A tryptophan on one of the target's helices lies beside a leucine and a proline, in a site that also offers aromatic rings and charged side chains. The target is a DUF2267 domain-containing protein from Alphaproteobacteria, and the binder was a helical minibinder of 63 residues. All structures and binding effects here were computed, not measured.

Target sequence: MSDQWQHQLRIYLADELAEVARRDPAAPALGLLPRVLEKHSATMKCQLDAFADYVAEAETHGIAGYPLYEWTKTTIEDRAKRAKHLRSFALHVGGEAVYSKQEADALEADLLPVVDGTAILRISRHDTNPANNPQMPERYREPHA

Starting binder: SFLDMFKGMTLEEVKRLFKDRLKYYYERGKNTSSSDEMSEAMINYVNTHAAYSFFLREWKAAQ

Modelled complex:
Amino acid sequence: MSDQWQHQLRIYLADELAEVARRDPAAPALGLLPRVLEKHSATMKCQLDAFADYVAEAETHGIAGYPLYEWTKTTIEDRAKRAKHLRSFALHVGGEAVYSKQEADALEADLLPVVDGTAILRISRHDTNPANNPQMPERYREPHA
Amino acid sequence: SFLDMFKGMTLEEVKRLFKDRLKYYYERGKNTSSSDEMSEAMINYVNTHAAYSFFLREWKAAQ
Repeated sequence: MSDQWQHQLRIYLADELAEVARRDPAAPALGLLPRVLEKHSATMKCQLDAFADYVAEAETHGIAGYPLYEWTKTTIEDRAKRAKHLRSFALHVGGEAVYSKQEADALEADLLPVVDGTAILRISRHDTNPANNPQMPERYREPHA
Repeated sequence: SFLDMFKGMTLEEVKRLFKDRLKYYYERGKNTSSSDEMSEAMINYVNTHAAYSFFLREWKAAQ
């Protein structure tokens, strides 16, 4: 149980391929990528679309609960600012945004041969386990009862 | 499943965990002059907010 829900892989695509993937994640232009994803019960979520979802949710429910509303809206509406977020896709495994180290390792191993550095640019891993994530200094935590 | 990550915690303890992470990413993005660091912090904020919303829906459904 300790590692089951702590990892997320992200994959980065060149601009034209990213636009294709957003509309058709099974497109032939993606080469072997859709086949690897299917083998692992994985899907892709474009970061630009995640930002668009955040903005839409804020506009529906009231922006007071969405402190990044203005930054996110500016980012998705500005062609220069949004470009890098078009390239970035979070991978979900079995419908989950985070998954075990074993699942992440297996998916990453099959994805590495698919990366060519020109169309399918790179993979990154985000370890969300607090024990392995030193980026959260104590001063940002609320005291626990 | 997803809720199992929080087994043994109260609802308020899980809310505090998410709020602490949201605060950290918000402040990191606000306080950096690096465009790359700002973008990464804001990506993590938005994705954490989505995970928090998903947690709250799953918690409610499990009651």

Each design was built on the best one so far, called the parent, which at first was the starting binder.

Y25R replaced a tyrosine on the binder's second helix that had no consistent contact with the target. Judged against the parent, its predicted hold was looser. The complex could not be modelled reliably, and the starting contacts did not explain the loss.

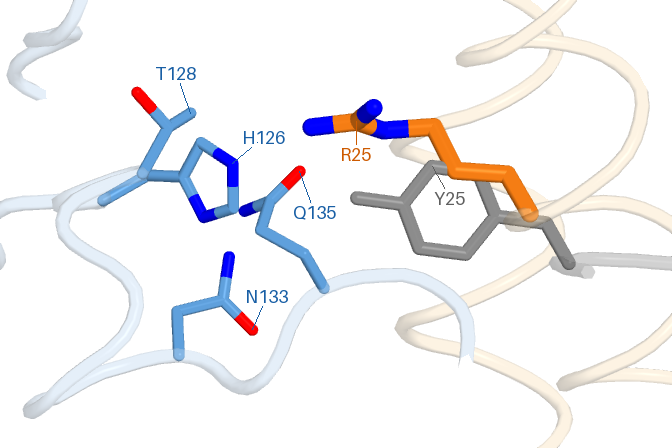
Y25R near target H126, T128, N133 and Q135, with the old side chain gray, the new one orange and target residues blue. In every panel, a dashed line is a polar contact in that particular model; the discussion ignores those that don't recur across predictions.

E40L removed a third-helix glutamate that formed a salt bridge with target R10. The predicted effect was a reduction in binding. No dependable placement emerged, but leucine cannot pair with arginine, so the missing charge was the likely cause.

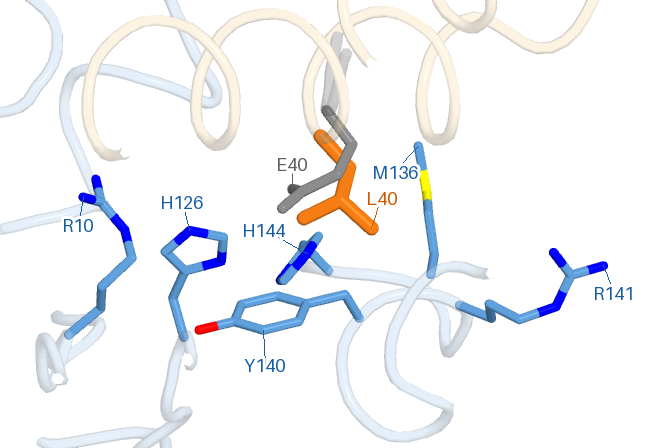
E40L with target R10, H126, M136 and Y140.

Y26K+M38L+I43V+Y45F changed four packing residues. Binder Y26 had rested on target P67 and L68, M38 on target W71, I43 on target Q47, F51 and H85, and Y45 on target Y54, P67 and L68. Versus the parent, the design was predicted to bind far worse, and its position was uncertain. Thinning so much hydrophobic contact probably hurt, though no single substitution could be blamed.

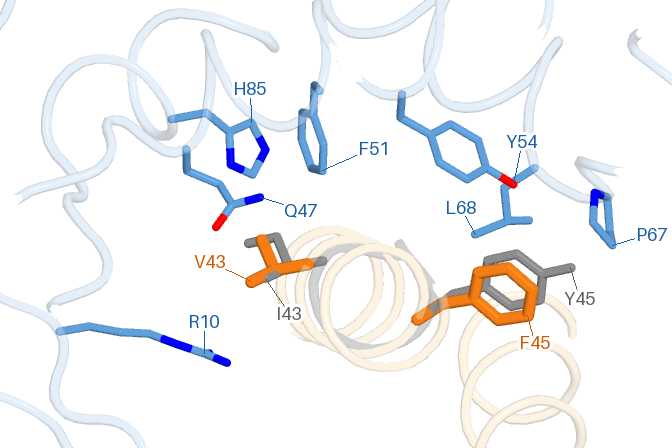
I43V and Y45F among target Q47, F51, Y54, P67, L68 and H85.

G29F put a ring on the second helix, where glycine had made no lasting contact. Introducing it raised predicted affinity greatly, and this design became the parent. F29 lay against target L68 and W71, probably covering hydrophobic surface that glycine had left open. Elsewhere, binder L17 gained contact with target W5, and binder M42 with target F51 and T72.

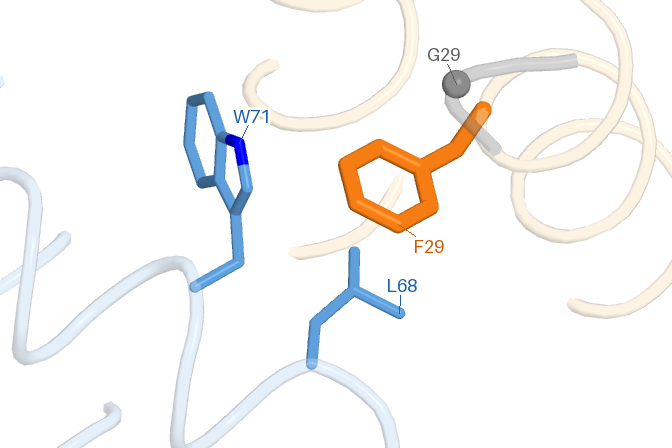
G29F beside target L68 and W71.

S39K replaced a third-helix serine that was hydrogen-bonded to target K84. The modelled hold was far looser than the parent's. No trustworthy arrangement was found, plausibly because a long, positive side chain would crowd and repel the target's lysine.

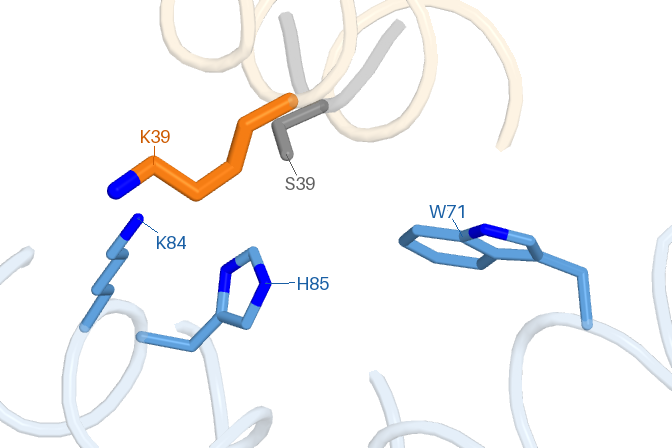
S39K with target W71, K84 and H85.

S1Y+F29Y+I43W+H49Y altered the binder's free first residue and three interface positions. F29 had touched target L68 and W71, and I43 target Q47, F51 and H85, while H49 had met target Y54 and Y66 and hydrogen-bonded to target E57. The computed effect was a large reduction in binding, with no reliable structure. Tryptophan may have been too bulky at position 43, but its effect was not isolated.

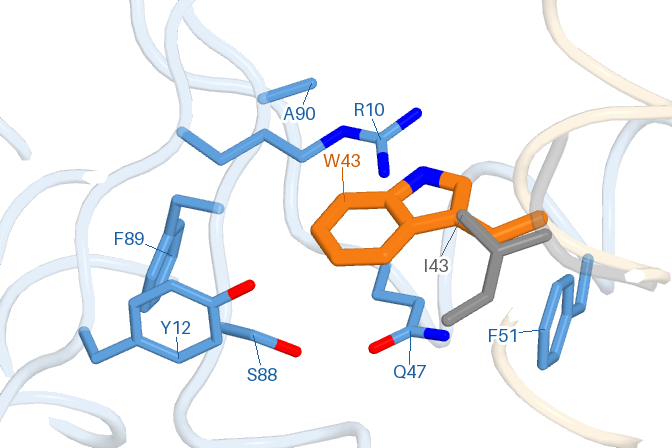
I43W amid target R10, Y12, Q47 and F51.

H49L alone exchanged the third-helix histidine that engaged target Y54, Y66 and E57. Compared with the parent, it was predicted to bind far worse. Leucine kept no stable contact and the binder shifted, bringing its M42 onto target Y54 while its N47 lost a hydrogen bond to target Q47. Histidine's compact, polar ring apparently suited this spot better than an aliphatic group.

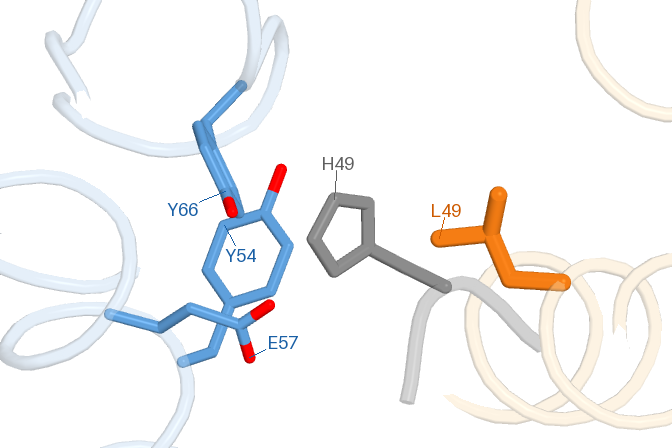
H49L next to target Y54, E57 and Y66.

M5W+Y24F+M38K+A51I spanned all three helices. Binder M5 had grazed the target's N-terminal segment, E96 and V98; Y24 had touched target M136, M38 target W71, and A51 nothing consistently. These substitutions left predicted affinity about the same and were not kept. The new tryptophan lay along target residues D3 to Q6, F24 met target M136 and P137, and I51 reached target V98 and T128. K38 let go of the target, and binder E40 lost its salt bridge, so gains and losses may have cancelled.

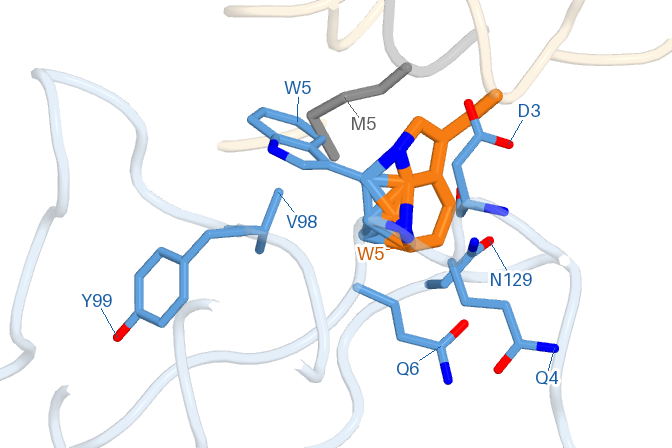
M5W with target D3, Q4, W5 and Q6.

L17F+D20R+N31F+H49L combined three second-helix changes with the histidine replacement. L17 had touched target W5 and N31 target Y140, while D20 had no regular partner. Against the parent, the predicted hold was far looser. The binder moved, with F17 on target W5 and P130 and R20 hydrogen-bonded to the target backbone from R139 to R141, but F31 and L49 were unengaged. H49L, already damaging alone, could account for the result.

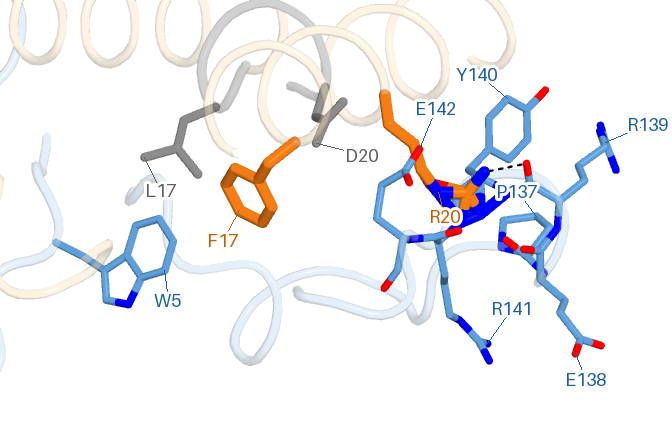
D20R and L17F with target W5 and residues P137 to E142.

N47L removed the third-helix amide that hydrogen-bonded to target Q47. The effect on predicted binding was a large reduction. The bound geometry was unresolved, but a nonpolar side chain was probably a poor neighbour for the target's glutamine.

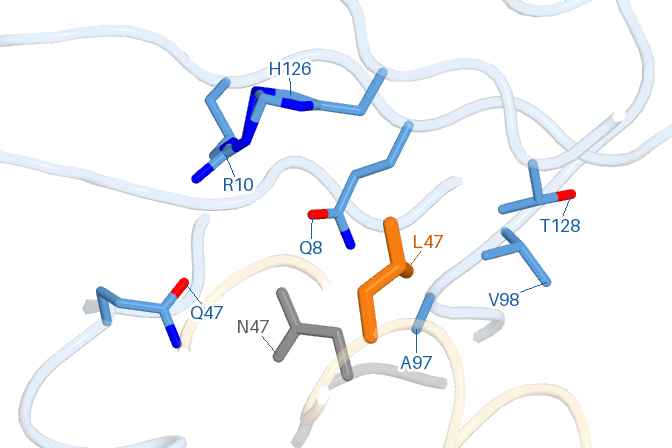
N47L near target Q8, R10, Q47 and H126.

F54K replaced a third-helix phenylalanine that had no persistent target contact. Versus the parent, it was predicted to bind better, and it was carried forward with G29F. K54 formed a salt bridge with target E96, the likely source of the gain, and binder M5 and F6 picked up contacts at the target's N-terminus. The bond from binder N47 to target Q47 dropped out, suggesting that N47L had cost more than that bond alone.

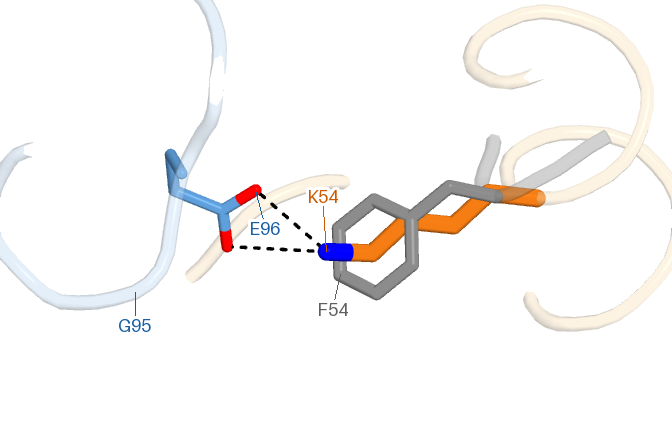
F54K beside target G95 and E96.

L17T+R21Y+E27N+F29I reworked the second helix. L17 had contacted target W5, R21 target P130 and the T128 backbone, and F29 target L68 and W71, while E27 had brushed target Y140. Introducing the set lowered predicted affinity sharply. Y21 met target W5, P130 and Y140, and I29 kept the phenylalanine's partners, but T17 only skimmed target H144 and N27 was free. The binder shifted and lost contacts with target S2, which may have contributed, although the substitutions could not be judged separately.

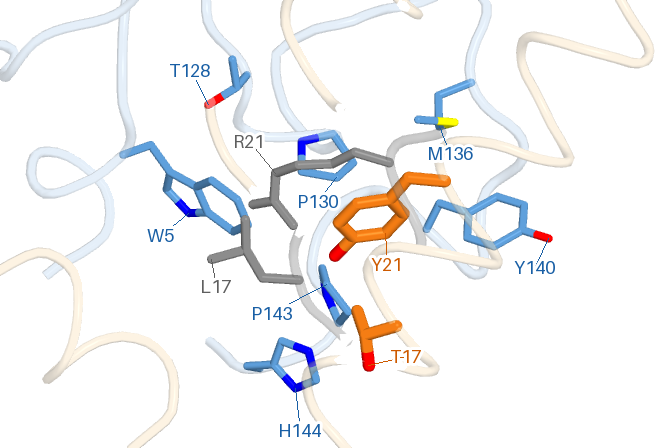
R21Y and L17T with target W5, T128, P130, Y140 and H144.

D36E lengthened the third-helix acid that paired with target K84. The modelled hold was neither clearly firmer nor looser, so the parent stayed. Glutamate made the same salt bridge, suggesting that this pairing tolerated either length.

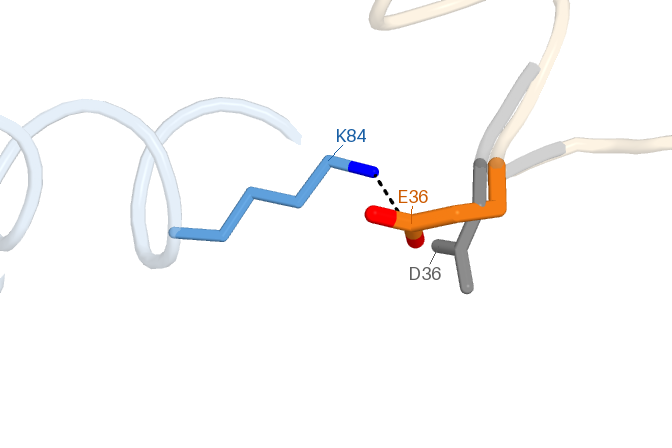
D36E and target K84.

R28E reversed the charge of a second-helix residue in slight contact with target Q135. The predicted effect was roughly neutral, and arginine was retained. E28 found no steady partner, and there had probably been little to lose.

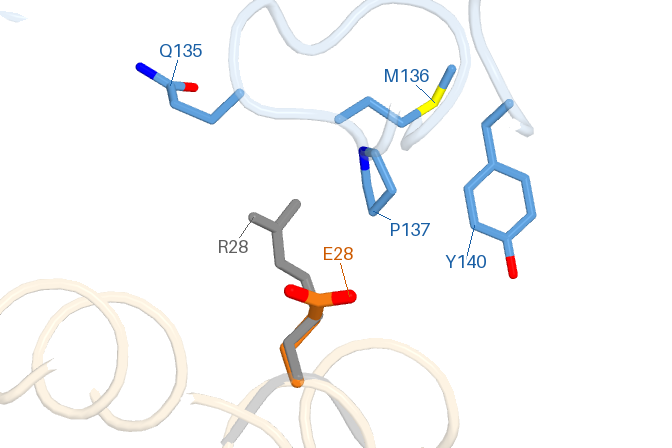
R28E near target Q135, M136, P137 and Y140.

Y24F+M42A+A51P+S53M changed the second and third helices. Y24 had lain on target P130 and M136, M42 on target F51, L68 and W71, and A51 on target W5, while S53 had been unengaged. The design was predicted to bind better than the parent and replaced it. F24 met target P130, N133 and Q135, A42 kept only target W71, P51 stayed on target W5, and M53 grazed target E57 and Y66. Binder M9 reached target S2, binder S39 met target W71, and binder N47 regained its hydrogen bond. A smaller residue 42 may have let the helix settle closer, but the credit belonged to the set.

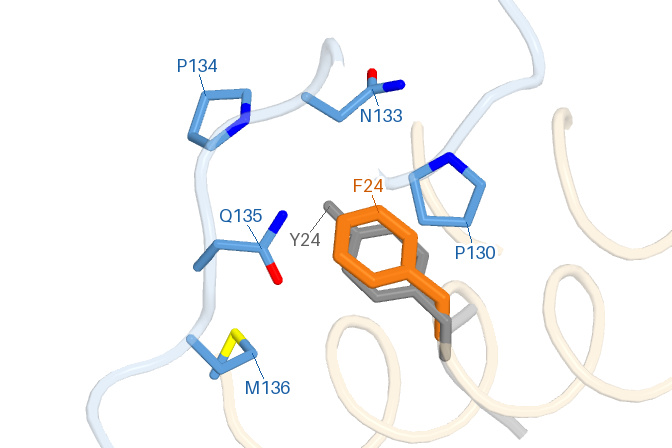
Y24F with target P130, N133, Q135 and M136.

M5L+E27L+P51I+K54R altered the unengaged E27 and three contact residues. M5 had touched target Q4, W5 and E96 and bonded through its backbone to target S2; P51 had rested on target W5, and K54 had paired with target E96. These substitutions lowered predicted affinity. R54 preserved the salt bridge, L27 reached target M136 and I51 moved to target A97 and V98, but L5 kept only target W5. Binder F6 and M9 also left target S2, so a weaker grip on the target's N-terminus was one plausible cause.

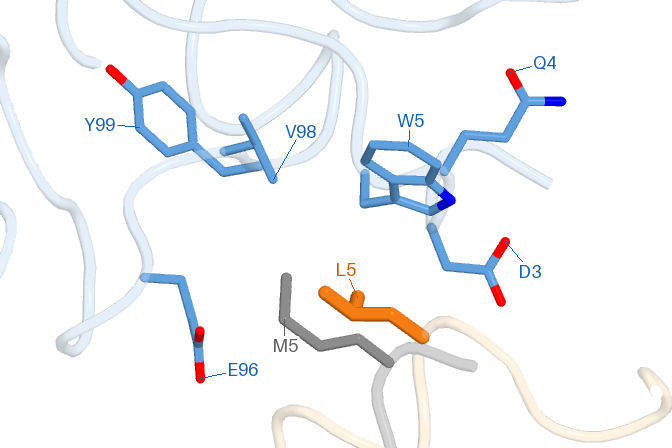
M5L among target Q4, W5, E96 and V98.

The best design overall was Y24F+G29F+M42A+A51P+S53M+F54K, predicted to bind far better than the start and modelled with a confident interface.

Its sequence: SFLDMFKGMTLEEVKRLFKDRLKFYYERFKNTSSSDEMSEAAINYVNTHAPYMKFLREWKAAQ

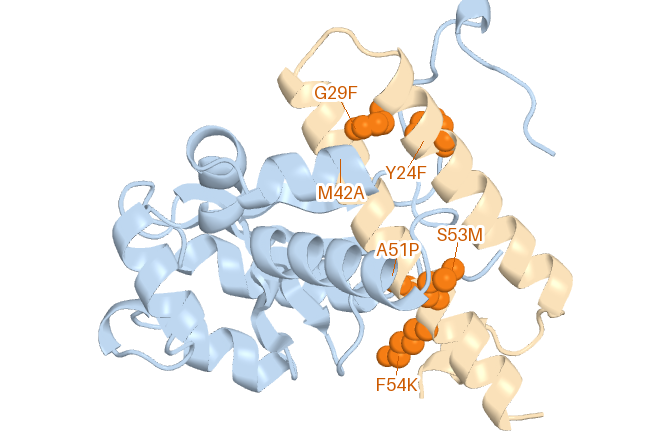
The whole final complex, with the target pale blue, the binder pale orange and side chains that differ from the start as orange spheres.

The predictions favored hydrophobic cover for target L68 and W71, above all from phenylalanine at binder position 29. Binder Y26, I43, Y45 and V46 extended that cover over target P67, F51 and Y54. Designs that shrank or enlarged I43 fared poorly, though always alongside other changes. Binder M5, F6, L17, F18 and P51 gathered around target W5.

The favored polar residues matched their partners: binder E40 for target R10, a small S39 and either acid at 36 for target K84, N47 for target Q8 and Q47, and lysine at 54 for target E96. Histidine was preferred at 49, against target Y54 and Y66, and tyrosine at 25, which in the final model hydrogen-bonded to target H126 and the T128 backbone. The predictions disfavored leucine at binder positions 40, 47 and 49, lysine at 39 and arginine at 25.